# Fitting a nanobody to a DUF2190 family protein

The site on this DUF2190 family protein poses a mixed chemical problem. Acidic and basic side chains share its strands and loops with small polar groups and a few hydrophobic ones. A binder has to displace water from that surface and make up for the hydrogen bonds the water provided.

Our binder is a 116-residue nanobody. Every structure and outcome here is a computed view of the interface, not a laboratory measurement.

Target sequence: MKNFVQHGATVTVTAPEDVLSGDGVLVGSLFGVSASDATAGAEVEVVTQGVFDITKSTSAFTQGQKVYWAAASKNVTGTASGNILIGVAVAAAASGDATARVRLNGSF

Starting nanobody: QLQLVESGGGLVQAGGSMRLSCAASGSVSDALMGWHRQAPGKQRELVAAIRGKNTQYDDSVKGRFTISRDNTKNTVYLQMNSLKVEDTAVYYCARHDIGFKRESYWGQGTQVTVSS

Computed backbone of the complex, before any changes:
């Protein structure tokens, strides 16, 4: 395996800002959930596949709905315009819920 | 085991101000912390949340309420200004784990009553 570097489920990025484990991290078009704490400029592993609870906007989601990362708000939203598709809600989330359960699509 | 204790609730006139506190028995710096409220006959709703430096607010409270955190005291605050009668509710502090864990921890609640 001369050209294999690593499994694509977890990749190393330069943290664009201070991050805590469990934060959503967007670098260019690459989105993942941070596996550890890191200061801005340090290397951090992000997990690009899997099911995670992620901070949600105040809107409601239905099961199977496409969800997008809003980089300015650092949460997931159902609004596509200006945001990056990251996956789908695997369960409904009420407008009053603080998190949504999201399966990351792993594609960008 | 994590404990969350709300304080600072009570009776206040409409237009007034009140500050709620939530003392945690453990660290709040690595969590999504929230204030939720439940008015009589209504579902519990998210009022404000804080994670790291990021805050989010329900539209009904934007510009009037401010969530903040003191990591050295393991305490989360909700500053409530320009209070309205419709803000009357039991206010709950919550910790929501995100990412790799799926747990939420709730305080017992503190009553806020806004009189006209």

Numbering runs sequentially along each chain and follows no antibody scheme. Each mutant is made from the current lead, the best design so far, and compared with it.

## CDR3 and its partners in CDR2

In the starting model, the binder's CDR3 loop sets Phe100 against target Gly22, Val33, Ser34, Ala35, Val47 and Phe52. In CDR2, binder Arg51 lies against target Leu20, hydrogen-bonds to the Ser21 backbone and forms a salt bridge with Asp23.

Q: What's the binding verdict on p.Asn54Gln, p.Gly99Lys and p.Phe100Asp together?

A: Unfavorable: predicted binding is weaker. In the current lead, binder Asn54 in CDR2 rests against target Lys74, and binder Gly99 shares a backbone hydrogen bond with target Asp53. The mutant cannot be placed reliably, so its contacts are unknown. Adding charges to CDR3 may be costly, but the three edits cannot be separated here.

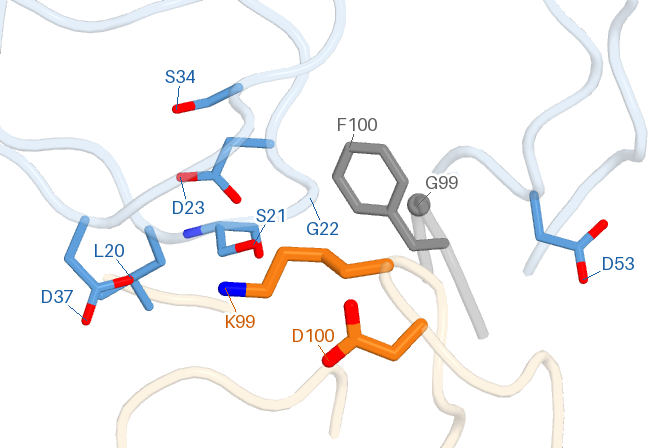
Edits p.Phe100Asp and p.Gly99Lys overlaid on the earlier pose, with old side chains gray, new ones orange, and target residues including Gly22, Asp23 and Asp53 blue. Each close-up shows one of several predicted models, with close polar atoms joined by dashes; the text goes by what most predictions agree on, which may be fewer bonds.

Q: Can the mutant carrying p.Arg51His, p.Ile98Gln and p.Phe100Ile out-bind the current lead?

A: No, it is predicted to fall short, and no dependable binding arrangement emerges. Histidine is shorter than arginine and mostly neutral, so it probably cannot keep the salt bridge to target Asp23. The changes in CDR3 polarity and shape could also contribute.

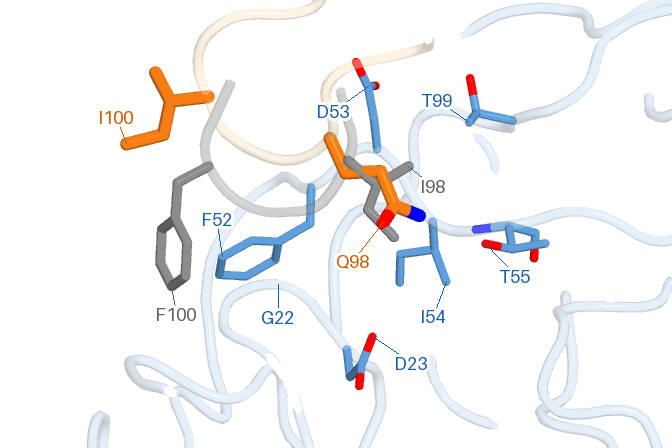
Edits p.Phe100Ile and p.Ile98Gln overlaid on the earlier pose, near target Gly22, Phe52 and Asp53.

Q: What happens to affinity when p.Phe100Asp is introduced alone?

A: Predicted affinity falls, and the binder's placement is uncertain. Phenylalanine sits in a largely hydrophobic patch of the target, where a small, charged aspartate would probably shed water and get little in return.

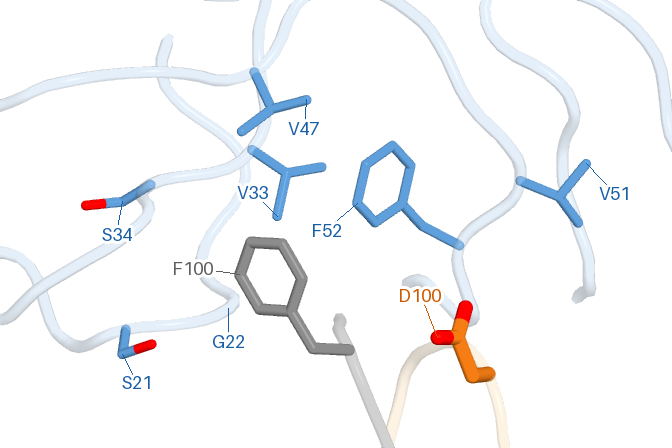
Edit p.Phe100Asp overlaid on the earlier pose, near target Val33, Val47 and Phe52.

Q: What does p.Ile98His do to the strength of the complex?

A: It weakens the modelled complex. Binder Ile98 only grazes target Gly22, Asp23, Asp53, Thr55 and Thr99, yet histidine leaves no trustworthy pose. Such light contacts do not explain the loss, though isoleucine may help shape CDR3.

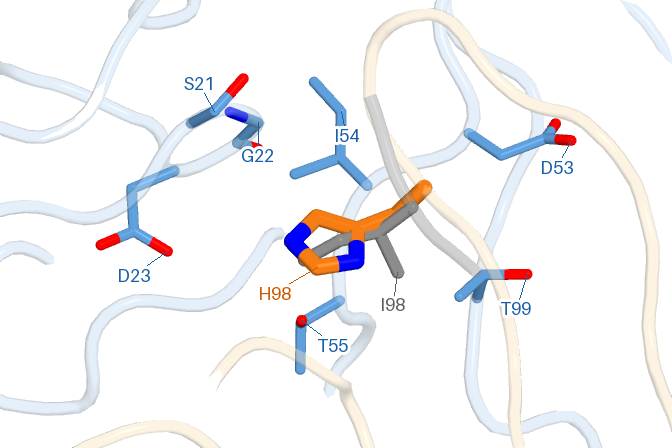
Edit p.Ile98His near target Gly22, Asp23, Asp53 and Thr55.

## Across CDR1 and CDR2

Q: True or false: the p.Asp30Lys mutant and the current lead bind about equally?

A: False; the mutant is predicted to bind better. In CDR1, Asp30 merely brushes target Leu20, whereas lysine lies against it and forms a salt bridge with target Asp37. A long carbon chain with a positive tip seems well suited to that pair.

Elsewhere, binder Lys53 gains a salt bridge to target Asp18, while binder Leu32 loses its packing with target Ala98, and binder Phe100 with target Val33 and Ala35. This mutant becomes the current lead.

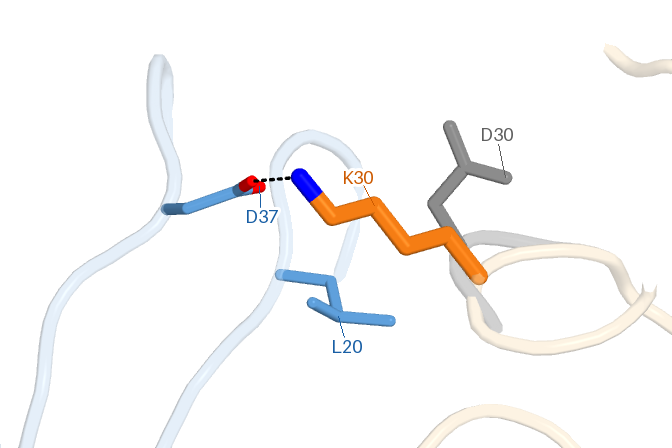
Edit p.Asp30Lys beside target Leu20 and Asp37.

Q: What's the binding verdict on p.Thr55Leu?

A: Indifferent: no real change is predicted. Either side chain at this CDR2 position only skims target Ser73. Neighboring binder Asn54 and Gln56 trade some hydrogen bonds for others to the target backbone at Ser73 and Lys74, apparently an even exchange. The current lead keeps threonine.

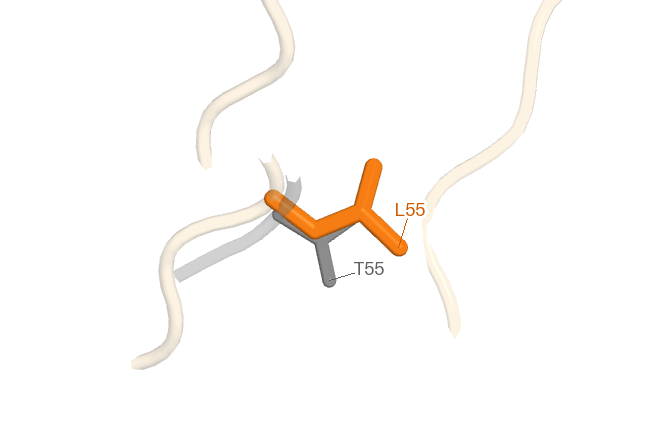
Edit p.Thr55Leu, with no target residue close enough to draw.

Q: Can the mutant combining p.Lys53Thr, p.Gln56Thr and p.Phe100Tyr out-bind the current lead?

A: No, the prediction is a tie, and the edits are dropped. Binder position 53 loses its salt bridge to target Asp18, and position 56 its hydrogen bonds to target Asn75 and the Lys56 backbone. Binder Asn54 also loses its bond to target Lys74.

In this lead, binder Phe100 only brushes target Arg101, and tyrosine does likewise. The contacts do not explain why the losses cost so little.

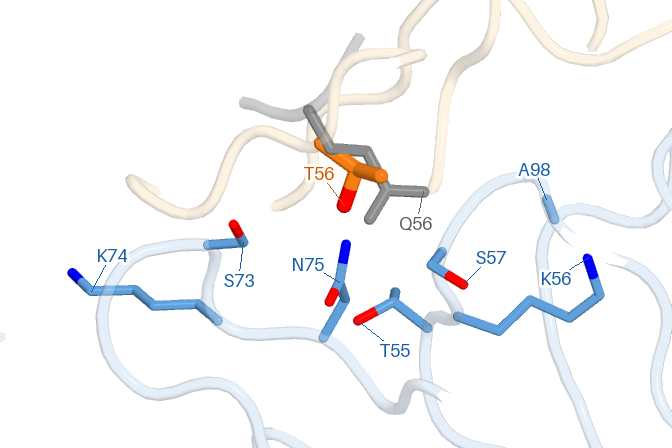
Edit p.Gln56Thr near target Lys56, Ser57 and Asn75.

Q: What happens to affinity when p.Asp58Gly enters the binder?

A: Computed affinity holds steady. Glycine gives up this CDR2 aspartate's hydrogen bond and packing with target Thr58, and binder Leu46 slips off target Ala98. A new hydrogen bond from binder Arg102 to target Thr99 may compensate. The edit is not kept.

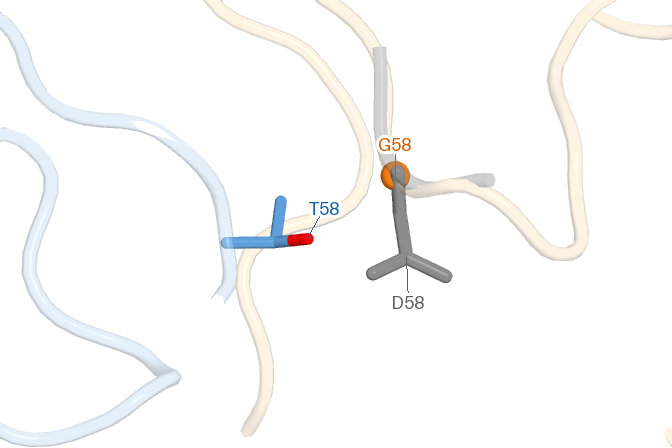
Edit p.Asp58Gly beside target Thr58.

Q: What does p.Leu32Pro do to the strength of the complex?

A: It is predicted to weaken it greatly. Binder Leu32 in CDR1 rests against target Thr55, and with proline the binder has no reliable placement. Proline restricts the backbone and lacks an amide hydrogen, so it may distort the loop as well as remove a contact.

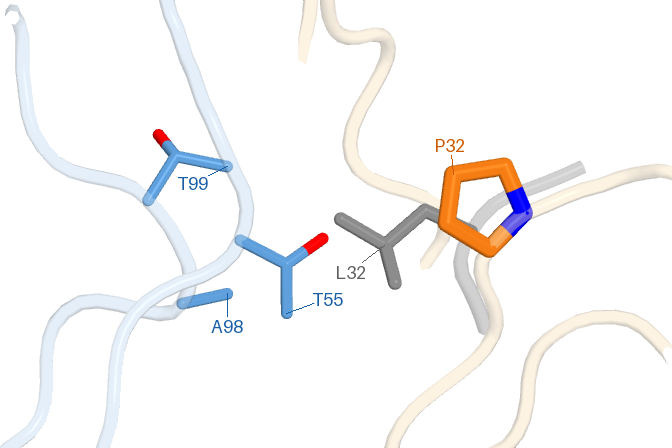
Edit p.Leu32Pro near target Thr55, Ala98 and Thr99.

Q: True or false: the p.Gly52Ile mutant and the current lead bind about equally?

A: False; the mutant is expected to bind worse. Isoleucine settles against target Leu20, which glycine hardly reaches, and binder Phe100 gains packing too. However, binder Arg51, Lys53 and Asn54 lose polar links to target Ser21, Asp18 and Lys74, respectively. Glycine probably allows a CDR2 shape that is worth more than the added hydrophobic contact.

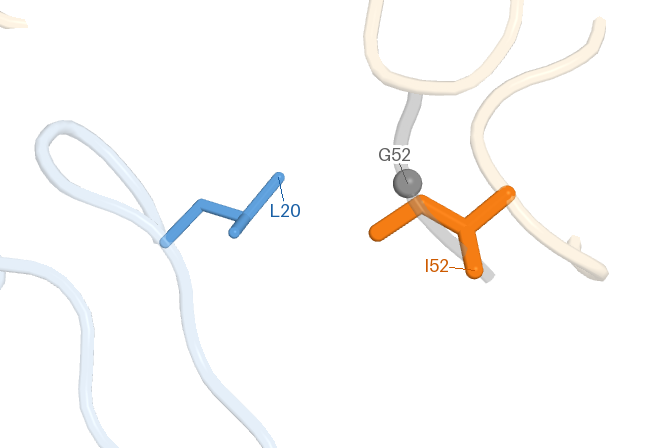
Edit p.Gly52Ile beside target Leu20.

Q: What's the binding verdict on p.Asp58Gln?

A: Indifferent: modelled binding is about the same. Glutamine makes only glancing contact with target Thr58, losing the aspartate's hydrogen bond and packing. Together with the glycine result, this suggests that the contact contributes little. The current lead is unchanged.

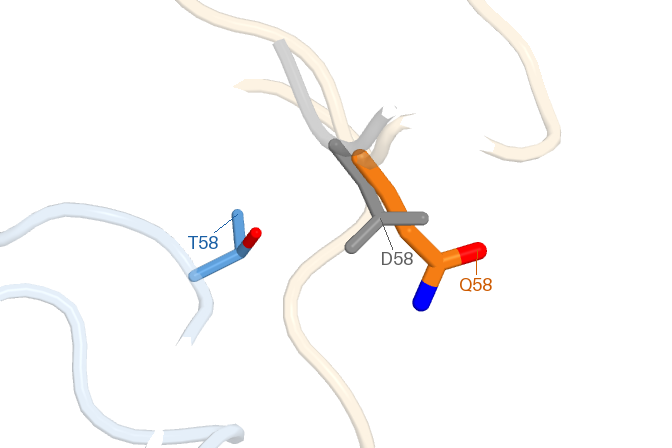
Edit p.Asp58Gln beside target Thr58.

Q: Can the mutant with p.Lys30Arg, p.Arg51Tyr and p.Lys53Asp out-bind the current lead?

A: No, it falls short in the prediction, and its pose is unresolved. The original residues form salt bridges with target Asp37, Asp23 and Asp18, respectively. Removing one positive charge and reversing another plausibly suits this acidic surface poorly, although no single edit can be blamed.

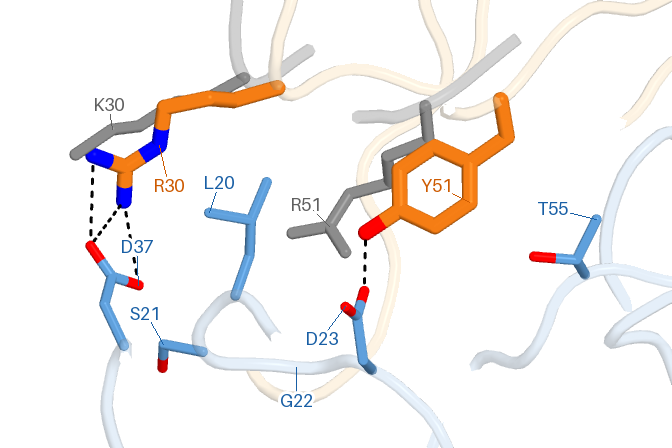
Edits p.Arg51Tyr and p.Lys30Arg near target Leu20, Asp23 and Asp37.

Q: What happens to affinity when p.Arg51Gln, p.Asp58Gln and p.Gly99Ala arrive together?

A: Predicted affinity falls sharply, with no credible pose to inspect. Since p.Asp58Gln is neutral alone, suspicion falls on the other edits or the combination. Glutamine cannot replace the charge that binder Arg51 offers target Asp23. Alanine may also crowd position 99, where the binder backbone hydrogen-bonds to target Asp53 and Arg101.

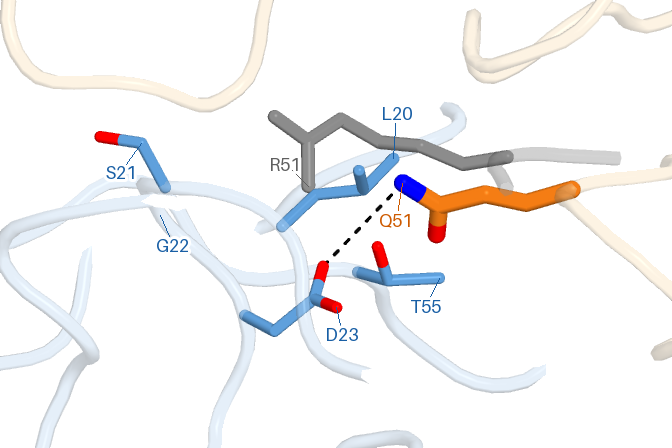
Edit p.Arg51Gln near target Leu20, Ser21 and Asp23.

Q: What does p.Tyr57Phe do to the strength of the complex?

A: Nothing notable is predicted. Binder Tyr57 in CDR2 has no consistent target contact, and phenylalanine just grazes target Thr58. Hydrogen bonds shift elsewhere, some of them disappearing, but the hydroxyl appears dispensable. The edit is left behind.

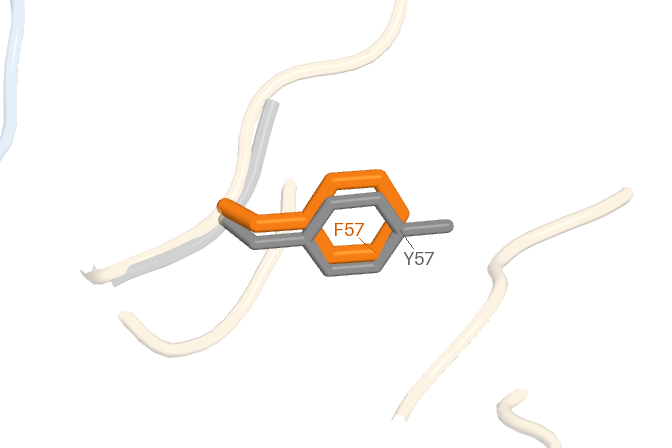
Edit p.Tyr57Phe, with no target residue within drawing range.

Q: True or false: the p.Asn54Arg mutant and the current lead bind about equally?

A: False; the mutant is predicted to bind far better. Binder Asn54 touches and hydrogen-bonds to target Lys74. Arginine reaches further, forming salt bridges with target Glu17 and Asp23, hydrogen-bonding to the Gly24 backbone, and lying against Asp23 and Lys74.

Its broad, positive guanidinium group can serve several acceptors at once, which likely outweighs repulsion from target Lys74. Nearby, binder Gln56 gains packing with target Asn75 but loses its bond to the target Lys56 backbone. The current lead now carries p.Asp30Lys and p.Asn54Arg.

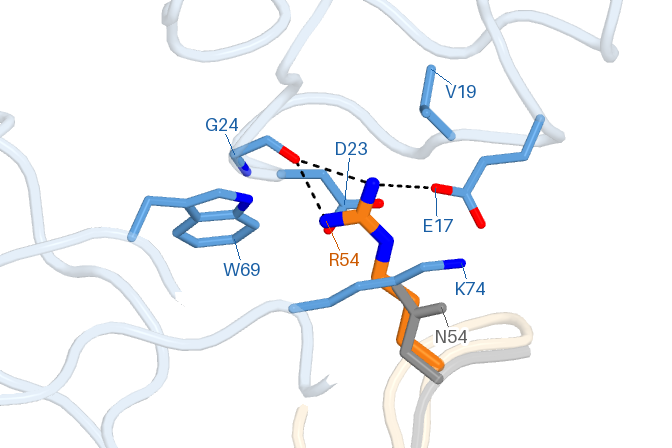
Edit p.Asn54Arg among target Glu17, Asp23, Gly24 and Lys74.

## The target loop around Ala98

Q: What's the binding verdict on p.His96Trp?

A: Unfavorable: computed binding is weaker. Both histidine and tryptophan at this CDR3 position contact target Ala98, so the larger ring finds no new partner. Meanwhile, binder Gly99 and Arg102 lose hydrogen bonds to target Asp53 and the Thr99 backbone, respectively, and framework Leu46 parts from target Thr58. The extra bulk may nudge CDR3 out of position.

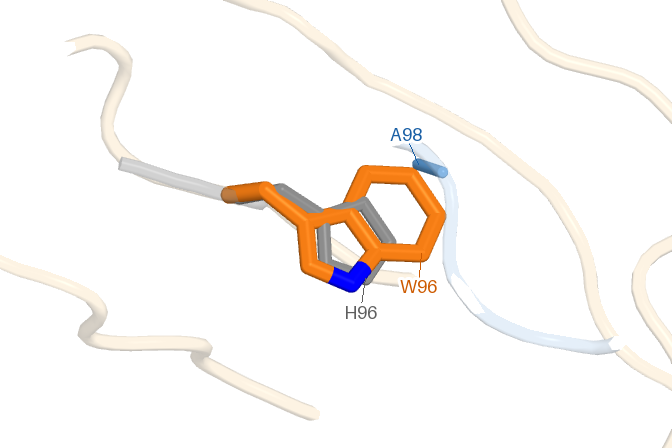
Edit p.His96Trp beside target Ala98.

Q: Can the mutant carrying p.Leu32Tyr, p.His96Trp and p.Glu103Trp out-bind the current lead?

A: Yes, it is predicted to. Binder Tyr32 keeps leucine's contact with target Thr55, adds a hydrogen bond to it and extends to target Ala98 and Thr99. Binder Trp96 now meets target Asp97 as well as Ala98. Where binder Glu103 has no stable partner, tryptophan hydrogen-bonds to the target Gly96 backbone and leans on Ala98.

Binder Lys101 also gains a salt bridge to target Asp53, though it sits near the positive target Arg101. The aromatic rings may cooperate in covering the small alanine and the backbone around it. Because p.His96Trp is unfavorable alone, its companions evidently matter, but neither can be singled out. All three edits join the current lead.

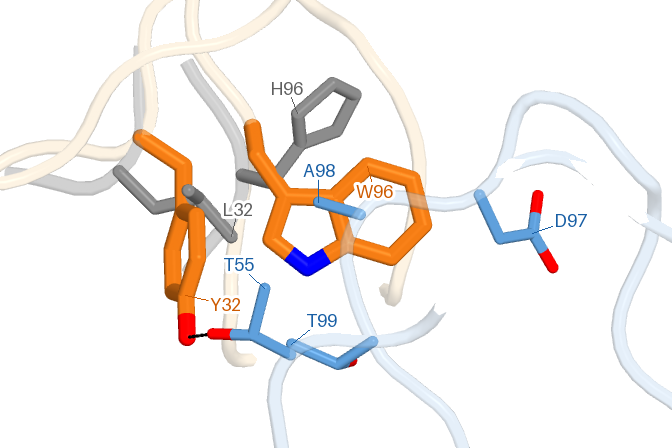
Edits p.Leu32Tyr and p.His96Trp near target Thr55, Asp97, Ala98 and Thr99.

## The target surface between Glu17 and Lys74

Q: What happens to affinity when p.Arg54Lys is introduced?

A: Predicted affinity falls steeply. Lysine keeps the salt bridge to target Asp23 and the contact with Lys74, but loses Glu17 and the Gly24 backbone. Binder Gln56 also lets go of target Asn75. The charge is unchanged, which suggests that arginine's reach and spread of hydrogen-bond donors make the difference.

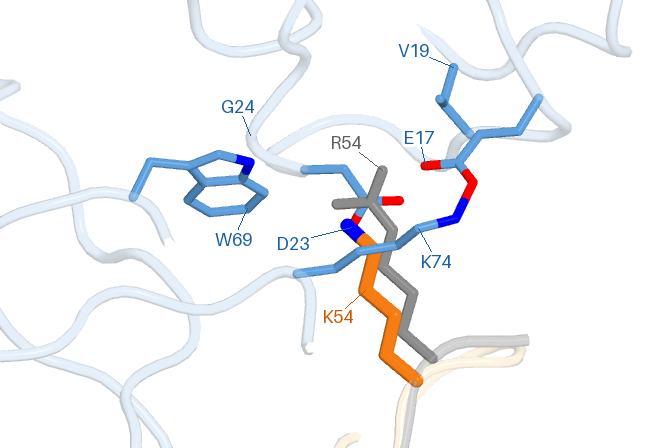
Edit p.Arg54Lys among target Glu17, Asp23, Gly24 and Lys74.

Q: What does p.Arg54His do to the strength of the complex?

A: It greatly weakens the modelled complex. Histidine hydrogen-bonds to target Asp23 and the Lys74 backbone, but forms no salt bridge and misses Gly24. Binder Gln56 shifts from target Thr55 and Asn75 toward Lys56 and Thr58. Like asparagine, histidine seems to lack the length and charge to span the acidic pair, and arginine stays.

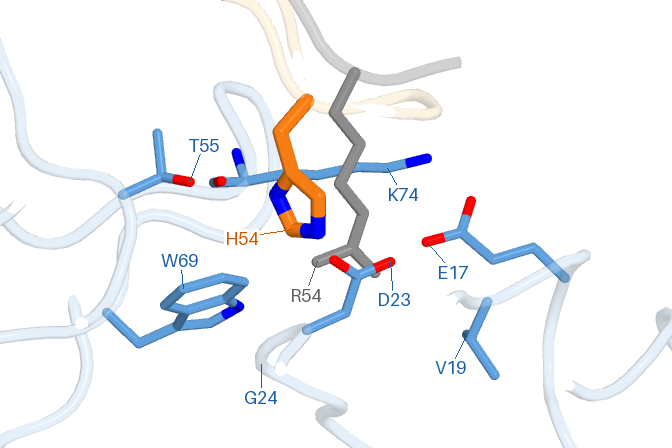
Edit p.Arg54His among target Glu17, Asp23, Gly24 and Lys74.

## The whole interface

The best design overall carries p.Asp30Lys, p.Leu32Tyr, p.Asn54Arg, p.His96Trp and p.Glu103Trp. It is predicted to bind far better than the starting nanobody, and its interface is modelled with confidence.

Final nanobody: QLQLVESGGGLVQAGGSMRLSCAASGSVSKAYMGWHRQAPGKQRELVAAIRGKRTQYDDSVKGRFTISRDNTKNTVYLQMNSLKVEDTAVYYCARWDIGFKRWSYWGQGTQVTVSS

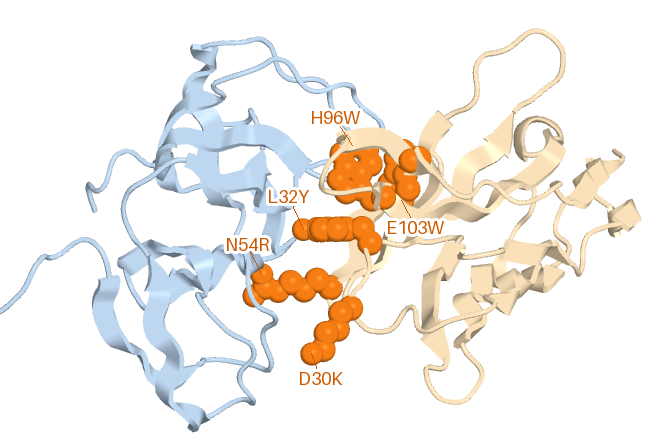
The final complex, with the target pale blue, the binder pale orange and side chains that differ from the start as orange spheres.

The predictions favor a binder that meets the target's acidic residues with well-placed positive charges. Binder Lys30 pairs with target Asp37, Arg51 with Asp23, and Lys53 with Asp18, although that last pairing appears less essential. The clearest preference is for arginine at binder position 54, spanning target Glu17 and Asp23, where neither lysine nor histidine substitutes.

Around target Ala98, the predictions favor binder Tyr32, Trp96 and Trp103 as a set, supplying broad aromatic surfaces and hydrogen-bond donors. Binder positions 55, 57 and 58 tolerate the replacements tried but gain nothing from them.

In the binder, the predictions argue against proline at 32, isoleucine in place of Gly52, histidine at 98, aspartate at 100 and tryptophan at 96 without its companions. They also favor keeping Arg51 and Gly99, with the caveat that both are only ever changed alongside other residues.